Editing a minibinder against the lipid A deacylase PagL

The surface our binder covers is made mostly of loops, studded with prolines, valines and other hydrophobic residues. Beside them lie a helical patch carrying an aspartate and a phenylalanine, and a strand that contributes an arginine. It belongs to PagL, a lipid A 3-O-deacylase from Cyclobacteriaceae. Every structure and binding effect we discuss comes from prediction rather than measurement.

Target sequence: MKKSILLLTLLVFISFTLPAQDGTLVKKDSPKFIKYLDISAEGGPMLGNGTDFGEQVRNSSTYFGIDARLGFRRGSETLYSKLYRFPTFGVGFYSATFHNANVGEPNAIYFFLNMPFSYPNNKAIKFSYFASYGLSYNFNPFDPVENPINVFIGSYRNVYAHLGFRAAYSISERTAISSTFGFKHFSNGASSLPNSGINLFPFSLGLQYKLTREDDKDYSDIEIPEHQGRTAIHFHVAPGVKEYFVGDDNNFKLGTGIHVLREFSYKYRFGLGLEHFYSGNWESRVVEPRESAFWDANSFALFGSWEWLLTENLYAPMGVGVYLHRNDFNGEWNWFYQRIGLRYRFNNNLFTGLTIKAHKGRADFFEWTLGYSIFK

Starting binder, 66 residues: MKIFIFFLKTDNEEIRENIKGPLFFGDGLLIVDISDFDEEELEELKEQEEKLKNSSDFKKSLFVEK

Folding the sequences together gives this model.
């Protein structure tokens, strides 16, 4: 898990640092990146998991976190810089306490993307939305003897996710007061149970410091070329692992799929797909004599695909699937499932990524995705 | 704190309905806080444990006192 998450984090960072294909000249007077340092503190409510033990943990916890991040805003007019109004991206470090030894005191290393609602301008207040993903560690996980009360997290290491809205108020040329409100989530994708996840609605307050001088560029004349839509066909395989109950072994899962999508704009593709899932060790979960091992081990679904395009190479796949055939004993306890995550498509049209498959928000498994795309 | 933990292969709602006052139920785990149980409540729990031990869903049970 740790090494694969670090690889995905690196690929996301690389996507935002690579030169644009349509940028043949670099202005010598302009900085390549405008750099920011942000330091903040946050607090907010911890959500329950619908259980009495979960309420006990929540009621005895007081959340406080600190955050530091290094941000980069590209100065050149690449297509995706213009589409997203010159977003800021970067890396950060998070450290928190719940004032409850049964939860732990997690740290996280993450990457982030900050998408402004306005082009760069001279106004004092600026609004944006952001997403952060990374690896967290230093939780005190569930253990039946040593820590039976933590029914939220069964692992020391977990995925870090933070989504929200940001406001920044400039108090000088280089300094702004920042504030955020959003949703923060920690979980392990059912690789170690229990895993209802830790969920927070934090509010933050902090300072942003600009490390570089900014050009006097006029952003009022931005033009975006007319979109020429494409049709994409994706083929993918996605191995993963899961536990089905506390104390279970890690069981192999494999997803495969074929999806056809149409580009409706530079930012979005929509389409349909057919998917297949194989669940290893199905024999150990089937309690009645079965008529076919194939149908016990395998499931099939139709999927409504949506892709949010973030750069020429980076996109967020998501959507909803409906099973045509499923097995409750393989964790497919609802006729509907959801997917969300990130994928990086290389210039040769191979892609890799990490997505989470879930039923009604409850994790099924992490999909460590490898695939190939054909564009028409 | 005194707790009793059932490790099960499935999240059987019938099992949950037959156990008085579970604090956590999910992922094949049923945790019951028995710190304030009286003798009748403890006997009812023991009856349910014996029924579970004879079921195909049962893996083990564990008493923990902290």
């Amino acid at each position: 898990m740790k090494k694969s998450i670090l690889l995905l984090t690196l690929l996301v960072f690389i996507s935002f640092t690579l030169p644009a294909q349509d940028g043949t000249l670099v202005k010598k007077d302009s900085p390549k990146f405008i750099k920011y340092l942000d330091i903040s503190a946050e607090g907010g409510p911890m959500l329950g998991n619908g259980t009495d033990f979960g309420e006990q943990v929540r009621n005895s916890s007081t959340y406080f976190g600190i955050d530091a991040r290094l941000g980069f805003r590209r100065g050149s007019e690449t297509l995706y810089s213009k589409l997203y109004r010159f977003p800021t991206f970067g890396v950060g470090f998070y450290s928190a306490t719940f004032h409850n030894a049964n939860v732990g005191e997690p740290n996280a290393i993450y990457f982030f993307l900050n998408m402004p609602f306005s082009y760069p301008n001279n106004k004092a207040i600026k609004f944006s939305y952001f997403a952060s993903y990374g690896l967290s560690y230093n939780f005190n996980p569930f253990d039946p003897v040593e820590n039976p009360i933590n029914v939220f997290i069964g692992s020391y290491r977990n995925v870090y996710a933070h989504l929200g809205f940001r406001a920044a108020y400039s108090i000088s040329e280089r300094t702004a007061i920042s504030s955020t409100f959003g949703f923060k989530h920690f979980s392990n994708g059912a690789s170690s149970l229990p895993n209802s996840g830790i969920n927070l609605f934090p509010f933050s307050l902090g300072l942003q410091y600009k490390l570089t001088r900014e050009d006097d560029k006029d952003y009022s004349d931005i033009e975006i070329p007319e979109h020429q839509g494409r049709t994409a066909i994706h083929f993918h395989v996605a191995p993963g692992v899961k536990e089905y109950f506390v104390g279970d072994d890690n069981n192999f899962k494999l997803g495969t799929g074929i999806h056809v999508l149409r580009e409706f704009s530079y930012k979005y593709r929509f389409g349909l797909g057919l998917e297949h899932f194989y669940s290893g060790n199905w024999e150990s979960r089937v309690v009645e004599p079965r008529e076919s091992a194939f149908w016990d081990a395998n499931s099939f679904a139709l999927f409504g695909s949506w892709e949010w395009l973030l750069t020429e190479n980076l996109y967020a796949p998501m959507g909803v699937g409906v099973y045509l055939h499923r097995n409750d004993f393989n964790g497919e306890w609802n006729w509907f499932y959801q997917r969300i995550g990130l994928r990086y498509r290389f210039n040769n049209n191979l892609f890799t990524g990490l997505t989470i498959k879930a039923h009604k928000g409850r994790a099924d498994f992490f999909e460590w995705t490898l695939g190939y795309s054909i564009f028409k | 704190m005194k707790i009793f933990i059932f490790f099960l292969k499935t999240d059987n709602e019938e099992i949950r309905e037959n156990i008085k006052g579970p604090l956590f139920f999910g992922d094949g785990l049923l945790i019951v806080d028995i710190s304030d149980f009286d003798e009748e409540e403890l006997e009812e729990l023991k009856e349910q444990e014996e029924k579970l031990k004879n079921s195909s869903d049962f893996k083990k049970s564990l008493f923990v006192e902290k």

The binder meets this surface with four strands and a loop. Strand 1 lies against the target's Pro144 and Pro148, and strand 2 pairs its backbone with the target's Asp52 and Phe53. The loop that follows reaches the target's Arg362, strand 3 rests on Phe142, Val246 and Phe53, and strand 4 touches Phe245 and Pro148. In each round, a script edits the incumbent, meaning the best design so far, and we compare the two.

Round 1. Modeling suggests that, with P22G+F24L, the binder loses a great deal of affinity. In the incumbent, loop residue Pro22 only grazes the target's Asp52, while Phe24 on strand 2 rests against the target's Thr51, Phe53 and Val151. The variant cannot be placed reliably, so we have no new contacts to read. Glycine may loosen the approach to the strand, and leucine gives up a broad aromatic face, but either could be responsible.

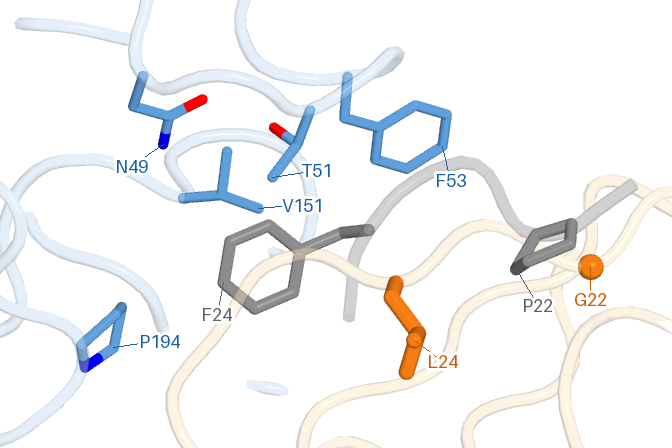
The P22G+F24L edits near the target's Thr51, Phe53 and Val151, with old side chains in gray, new ones in orange and target residues in blue. These views use one predicted model apiece and draw its polar contacts as dashes; the text counts only contacts that most of the models share.

Round 2. The K9R+L23E variant is predicted to be a stronger binder than the incumbent. The binder's loop residue Lys9 hardly reaches the target's Phe245, whereas arginine packs against it, as suits a flat guanidinium group beside an aromatic ring. On strand 2, Glu23 keeps leucine's backbone hydrogen bonds and packing with the target's Asp52 and Phe53, although it brings a negative charge close to Asp52. We cannot divide the credit, and both edits go forward.

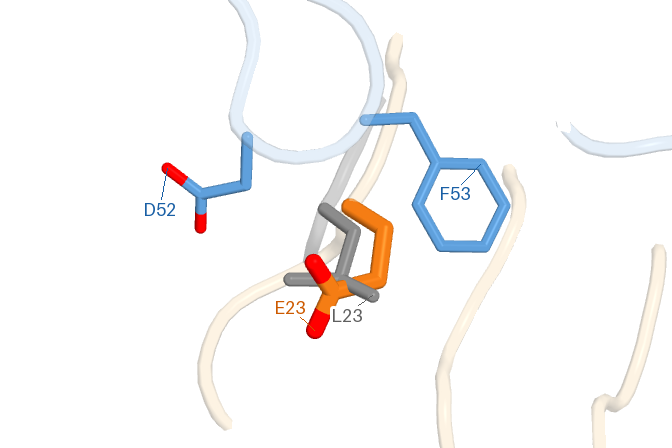
The L23E edit with the target's Asp52 and Phe53.

Round 3. Here's what I3V+I5V does in the model: it lowers affinity sharply. These strand 1 isoleucines sit on the target's Pro148 and Pro144, respectively. With one carbon fewer, Val3 merely brushes Pro148 and Phe53, and Val5 makes no lasting contact. The likely lesson is that this strand needs enough reach to meet the proline rings.

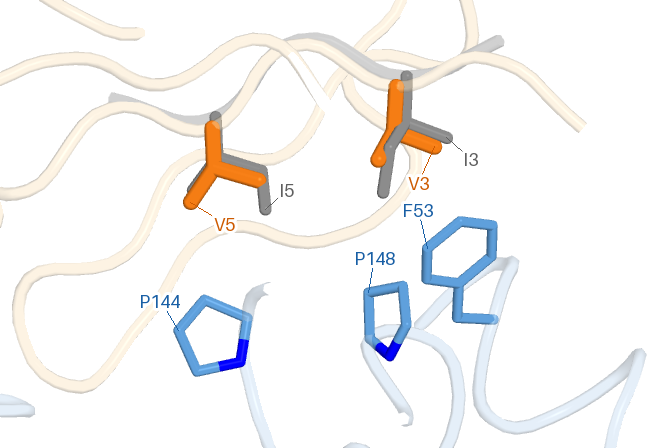
The I3V+I5V edits with the target's Phe53, Pro144 and Pro148.

Round 4. For F7Y+F24W, the predicted outcome is a large loss of affinity. The incumbent's Phe7, on strand 1, lies on the target's Pro144, and its Phe24 lies on Thr51 and Val151. Both replacements stay aromatic while adding bulk and a polar group. Crowding is plausible, but with no trustworthy model of the complex, we cannot say where the trouble arises.

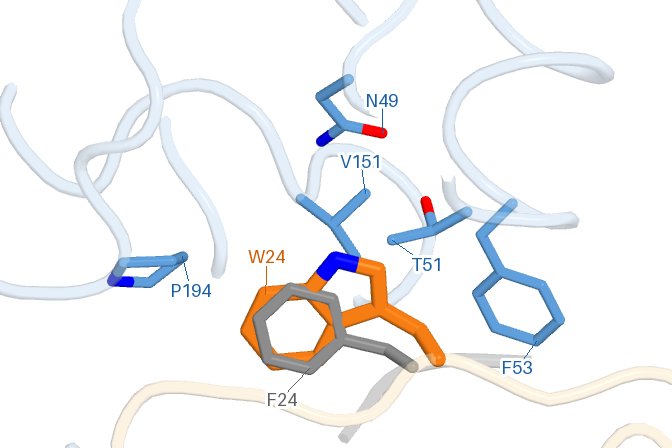
The F24W edit near the target's Thr51, Phe53 and Val151.

Round 5. For binding to the target, R9I is predicted to be harmful. Arg9 packs against the target's Phe245, while the shorter, branched isoleucine only skims Phe245 and Tyr244. The binder's Asp11 gains a salt bridge to Arg362, and its Asp27 gains contacts with Pro194 and Asn195, evidently without making up the difference. Since lysine also made little contact here, arginine's combination of length and flatness may be what counts.

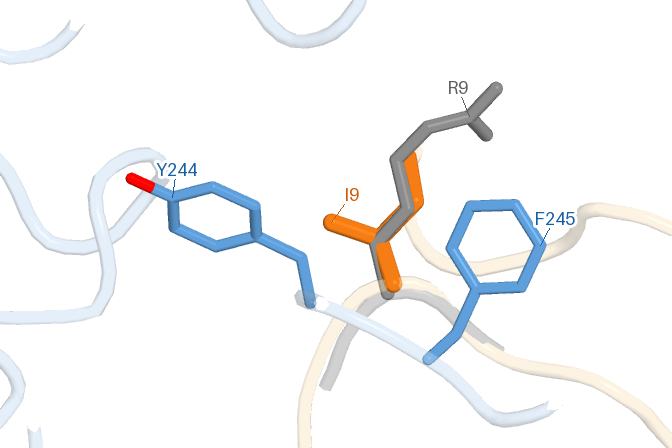
The R9I edit with the target's Tyr244 and Phe245, the old binder overlaid on the new pose.

Round 6. In the F24Y+K59R variant, the modeled interaction with the target is strengthened. Tyr24 covers the target's Thr51 and Val151 just as phenylalanine did. On strand 4, Arg59 keeps lysine's packing against Phe245 and adds a hydrogen bond to the target's backbone at Val246. That bond is an attractive explanation, though the tyrosine may contribute too. Both edits join the incumbent.

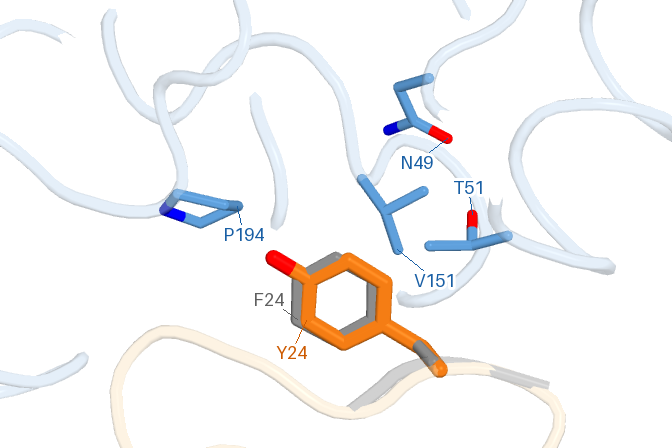
The F24Y edit with the target's Thr51, Val151 and Pro194.

Round 7. Modeling suggests that D27M costs the binder affinity. Asp27, in the loop between strands 2 and 3, packs on the target's Leu193, bonds backbone to backbone with Val246, and forms a salt bridge with Arg362. Methionine keeps the first two interactions and spreads onto Pro194 and Asn195, but has no charge to offer. The binder's Asp11 picks up a bridge to Arg362, while its Met1 leaves Phe53. Extra packing seems a poor exchange for a carboxylate at this spot.

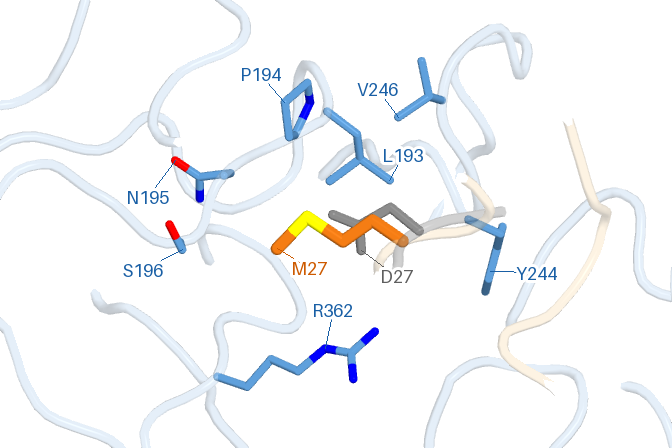
The D27M edit with the target's Leu193, Pro194, Asn195, Val246 and Arg362.

Round 8. The E23G+L62F variant is predicted to bind more weakly than the incumbent. Gly23 retains the backbone pairing with the target's Asp52 and Phe53 and removes the clash of charges, but loses glutamate's packing on both. On strand 4, Phe62 settles against the target's Pro144 and Val145, which leucine scarcely touched, and the binder's Asp33 now meets Phe53. Perhaps the lost packing, or glycine's flexibility within a strand, outweighs these additions, but neither edit is tested alone.

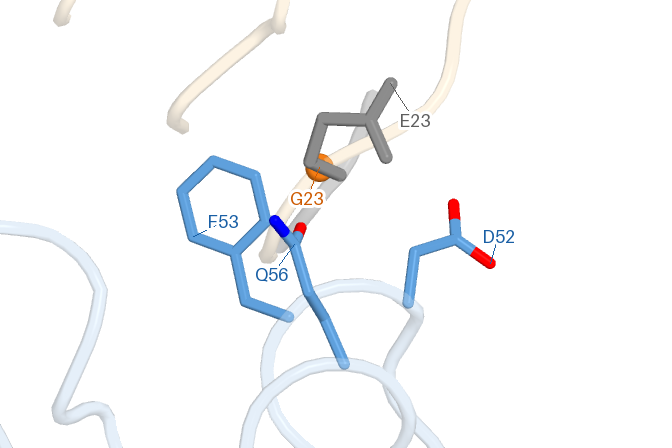
The E23G edit with the target's Asp52, Phe53 and Gln56.

Round 9. Here's what D27V+L29Y is expected to do: it lowers affinity severely. Valine removes the charge that pairs with the target's Arg362. Tyrosine puts a larger, partly polar ring on strand 3, where Leu29 fits against the target's Phe142 and Val246. No dependable binding pose emerges, so both explanations remain conjecture.

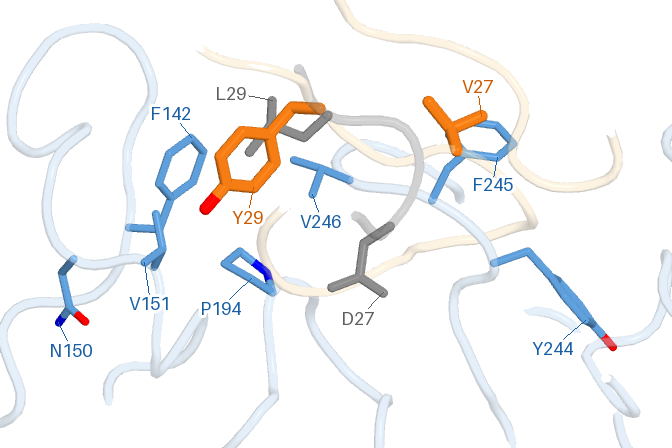
The D27V+L29Y edits near the target's Phe142, Pro194 and Val246, the variant overlaid on the earlier design's pose.

Round 10. With E23N+L29W, the prediction is a steep drop in affinity. Trp29 keeps leucine's contacts with the target's Phe142 and Val246 and extends to Val151 and Pro194, and strand 1 gains some packing too. Asn23, however, loses both the backbone pairing and the packing with Asp52 and Phe53, leaving a hydrogen bond from its backbone to Asp52. Asparagine may suit the strand poorly, or tryptophan may push the binder out of position.

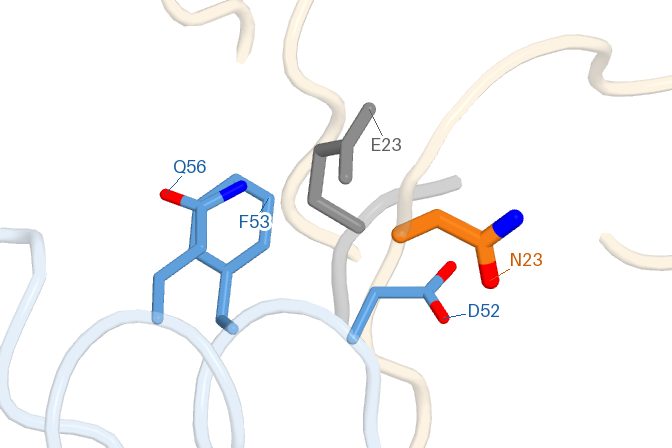
The E23N edit with the target's Asp52, Phe53 and Gln56.

Round 11. For binding, I5Q is predicted to be beneficial. Glutamine packs on the target's Pro144 as isoleucine did, and its amide also hydrogen-bonds to that residue's backbone. Elsewhere, the binder's Arg9 and Leu62 gain packing on Phe245 and Pro144, respectively. Recall that valine fell short here: the position seems to reward reach, and a polar tip besides. This edit stands alone, so it earns the credit, and it enters the incumbent.

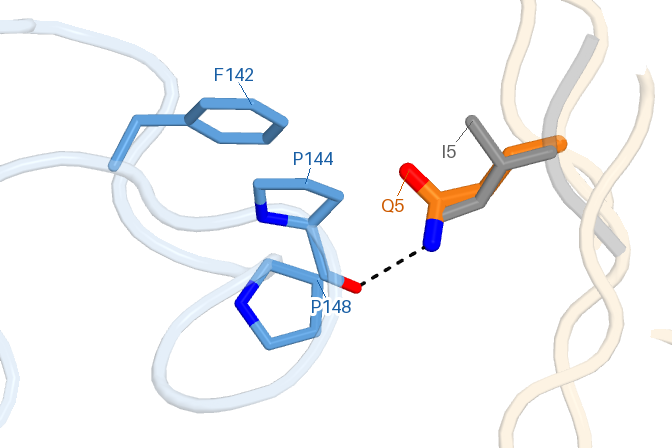
The I5Q edit with the target's Phe142, Pro144 and Pro148.

Round 12. In the P22L+D27T variant, the computed interaction is greatly weakened. Leu22 loses even proline's light touch on the target's Asp52. Thr27 keeps the backbone bond to Val246, but gives up Leu193 and the Arg362 salt bridge for packing on Tyr244 and Phe245. The binder's Glu23 shifts toward Thr51 and loses its backbone pairing with Asp52 and Phe53, though it makes a different hydrogen bond to Asp52. Two anchors are disturbed together, and either edit may be to blame.

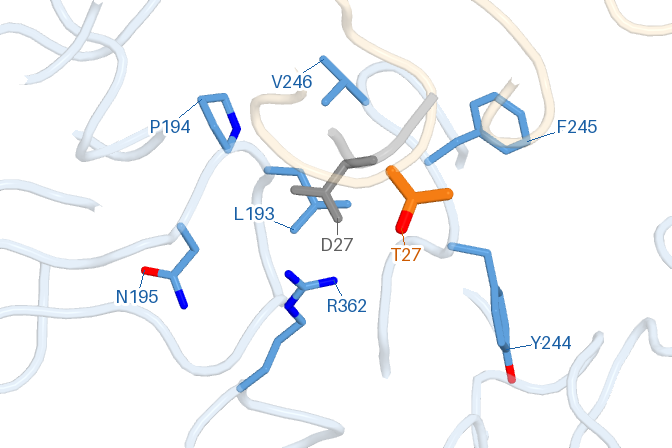
The D27T edit with the target's Leu193, Tyr244, Phe245, Val246 and Arg362.

Round 13. Modeling suggests that, with Q5I+E23S, the binder loses much of its affinity. Ile5 still packs on the target's Pro144 but cannot make glutamine's hydrogen bond. Ser23 stays bonded to Asp52, yet loses the backbone bond to Phe53 and the packing on both. The binder's Leu62 and Val64 come away from Pro144 and Val145, despite new contacts elsewhere with Phe53 and Phe142. Undoing the glutamine edit probably explains part of the loss, and the short serine may add to it.

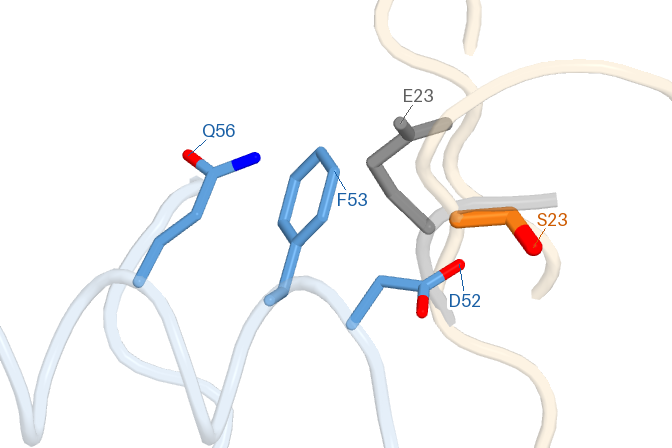
The E23S edit with the target's Asp52, Phe53 and Gln56.

Round 14. The R59W variant is predicted to be a far weaker binder than the incumbent. Arg59 lies against the target's Phe245 and, in the incumbent, hydrogen-bonds to the backbone of Val246 and Gly247. Tryptophan finds no stable contact at all. The binder also loses Asp27's salt bridge and some packing by Glu23 and Leu62. A rigid ring apparently cannot stand in for a long, flexible hydrogen-bond donor, and the effect spreads across the interface.

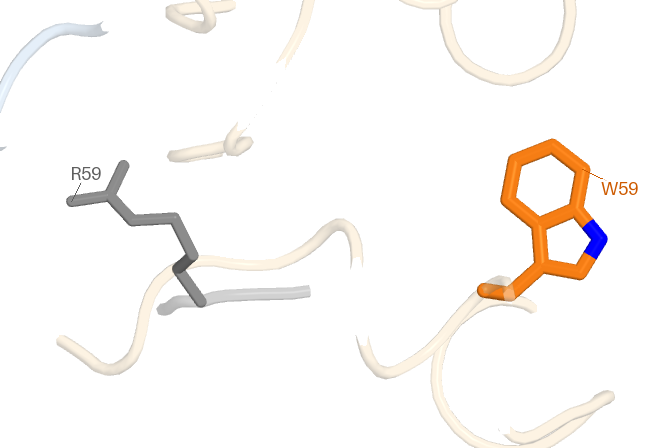
The R59W edit, the old binder overlaid on the new pose, with no target residue close enough to be drawn.

Round 15. Here's what D27L does to predicted affinity: it lowers it. Leucine resembles aspartate in shape and keeps the packing on the target's Leu193 and the backbone bond with Val246. The salt bridge to Arg362 disappears, and the binder's Arg9 slips off Phe245. Together with the methionine result, this points to the charge as aspartate's main contribution.

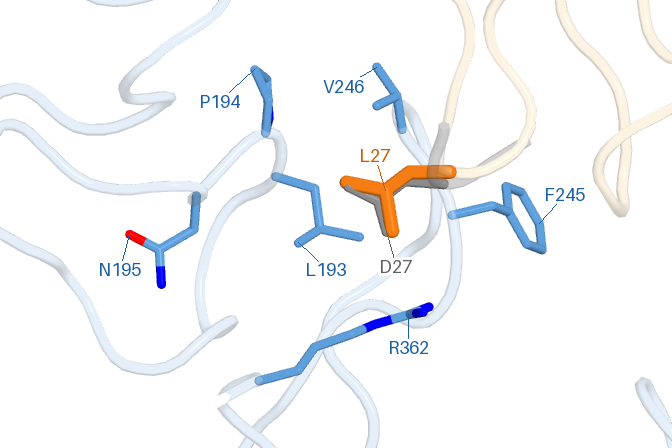
The D27L edit with the target's Leu193, Phe245, Val246 and Arg362.

The best design overall comes from round 11 and carries I5Q+K9R+L23E+F24Y+K59R. It is predicted to bind far better than the starting design, with a confidently modeled interface.

Final binder: MKIFQFFLRTDNEEIRENIKGPEYFGDGLLIVDISDFDEEELEELKEQEEKLKNSSDFRKSLFVEK

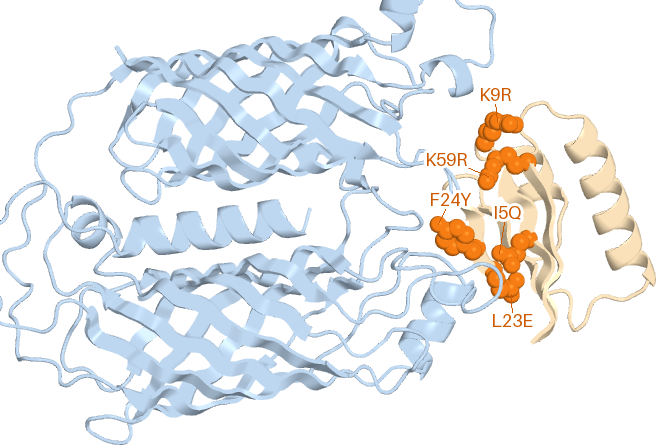
The whole final complex, with the target in pale blue, the binder in pale orange and the side chains that differ from the start as orange spheres.

So what does this target want? The predictions favor hydrophobic packing held in place by well-aimed polar bonds. The clearest preferences, supported by single edits, are for glutamine at binder position 5 to bond with the backbone of the target's Pro144, aspartate at 27 to pair with Arg362, and arginines at 9 and 59 against Phe245, the latter also reaching the backbone of Val246 and Gly247.

Paired edits give softer guidance. The models favor keeping Pro22, and a side chain at 23 long enough to pack on the target's Asp52 and Phe53 while the backbones pair. They also favor Ile3 and Phe7 on the target's prolines, tyrosine or phenylalanine at 24 over Thr51 and Val151, and Leu29 against Phe142 and Val246. What they discourage is shortening the strand 1 side chains, adding bulk at 29, introducing tryptophan at the positions tried, and trading a salt bridge or hydrogen bond for more hydrophobic surface.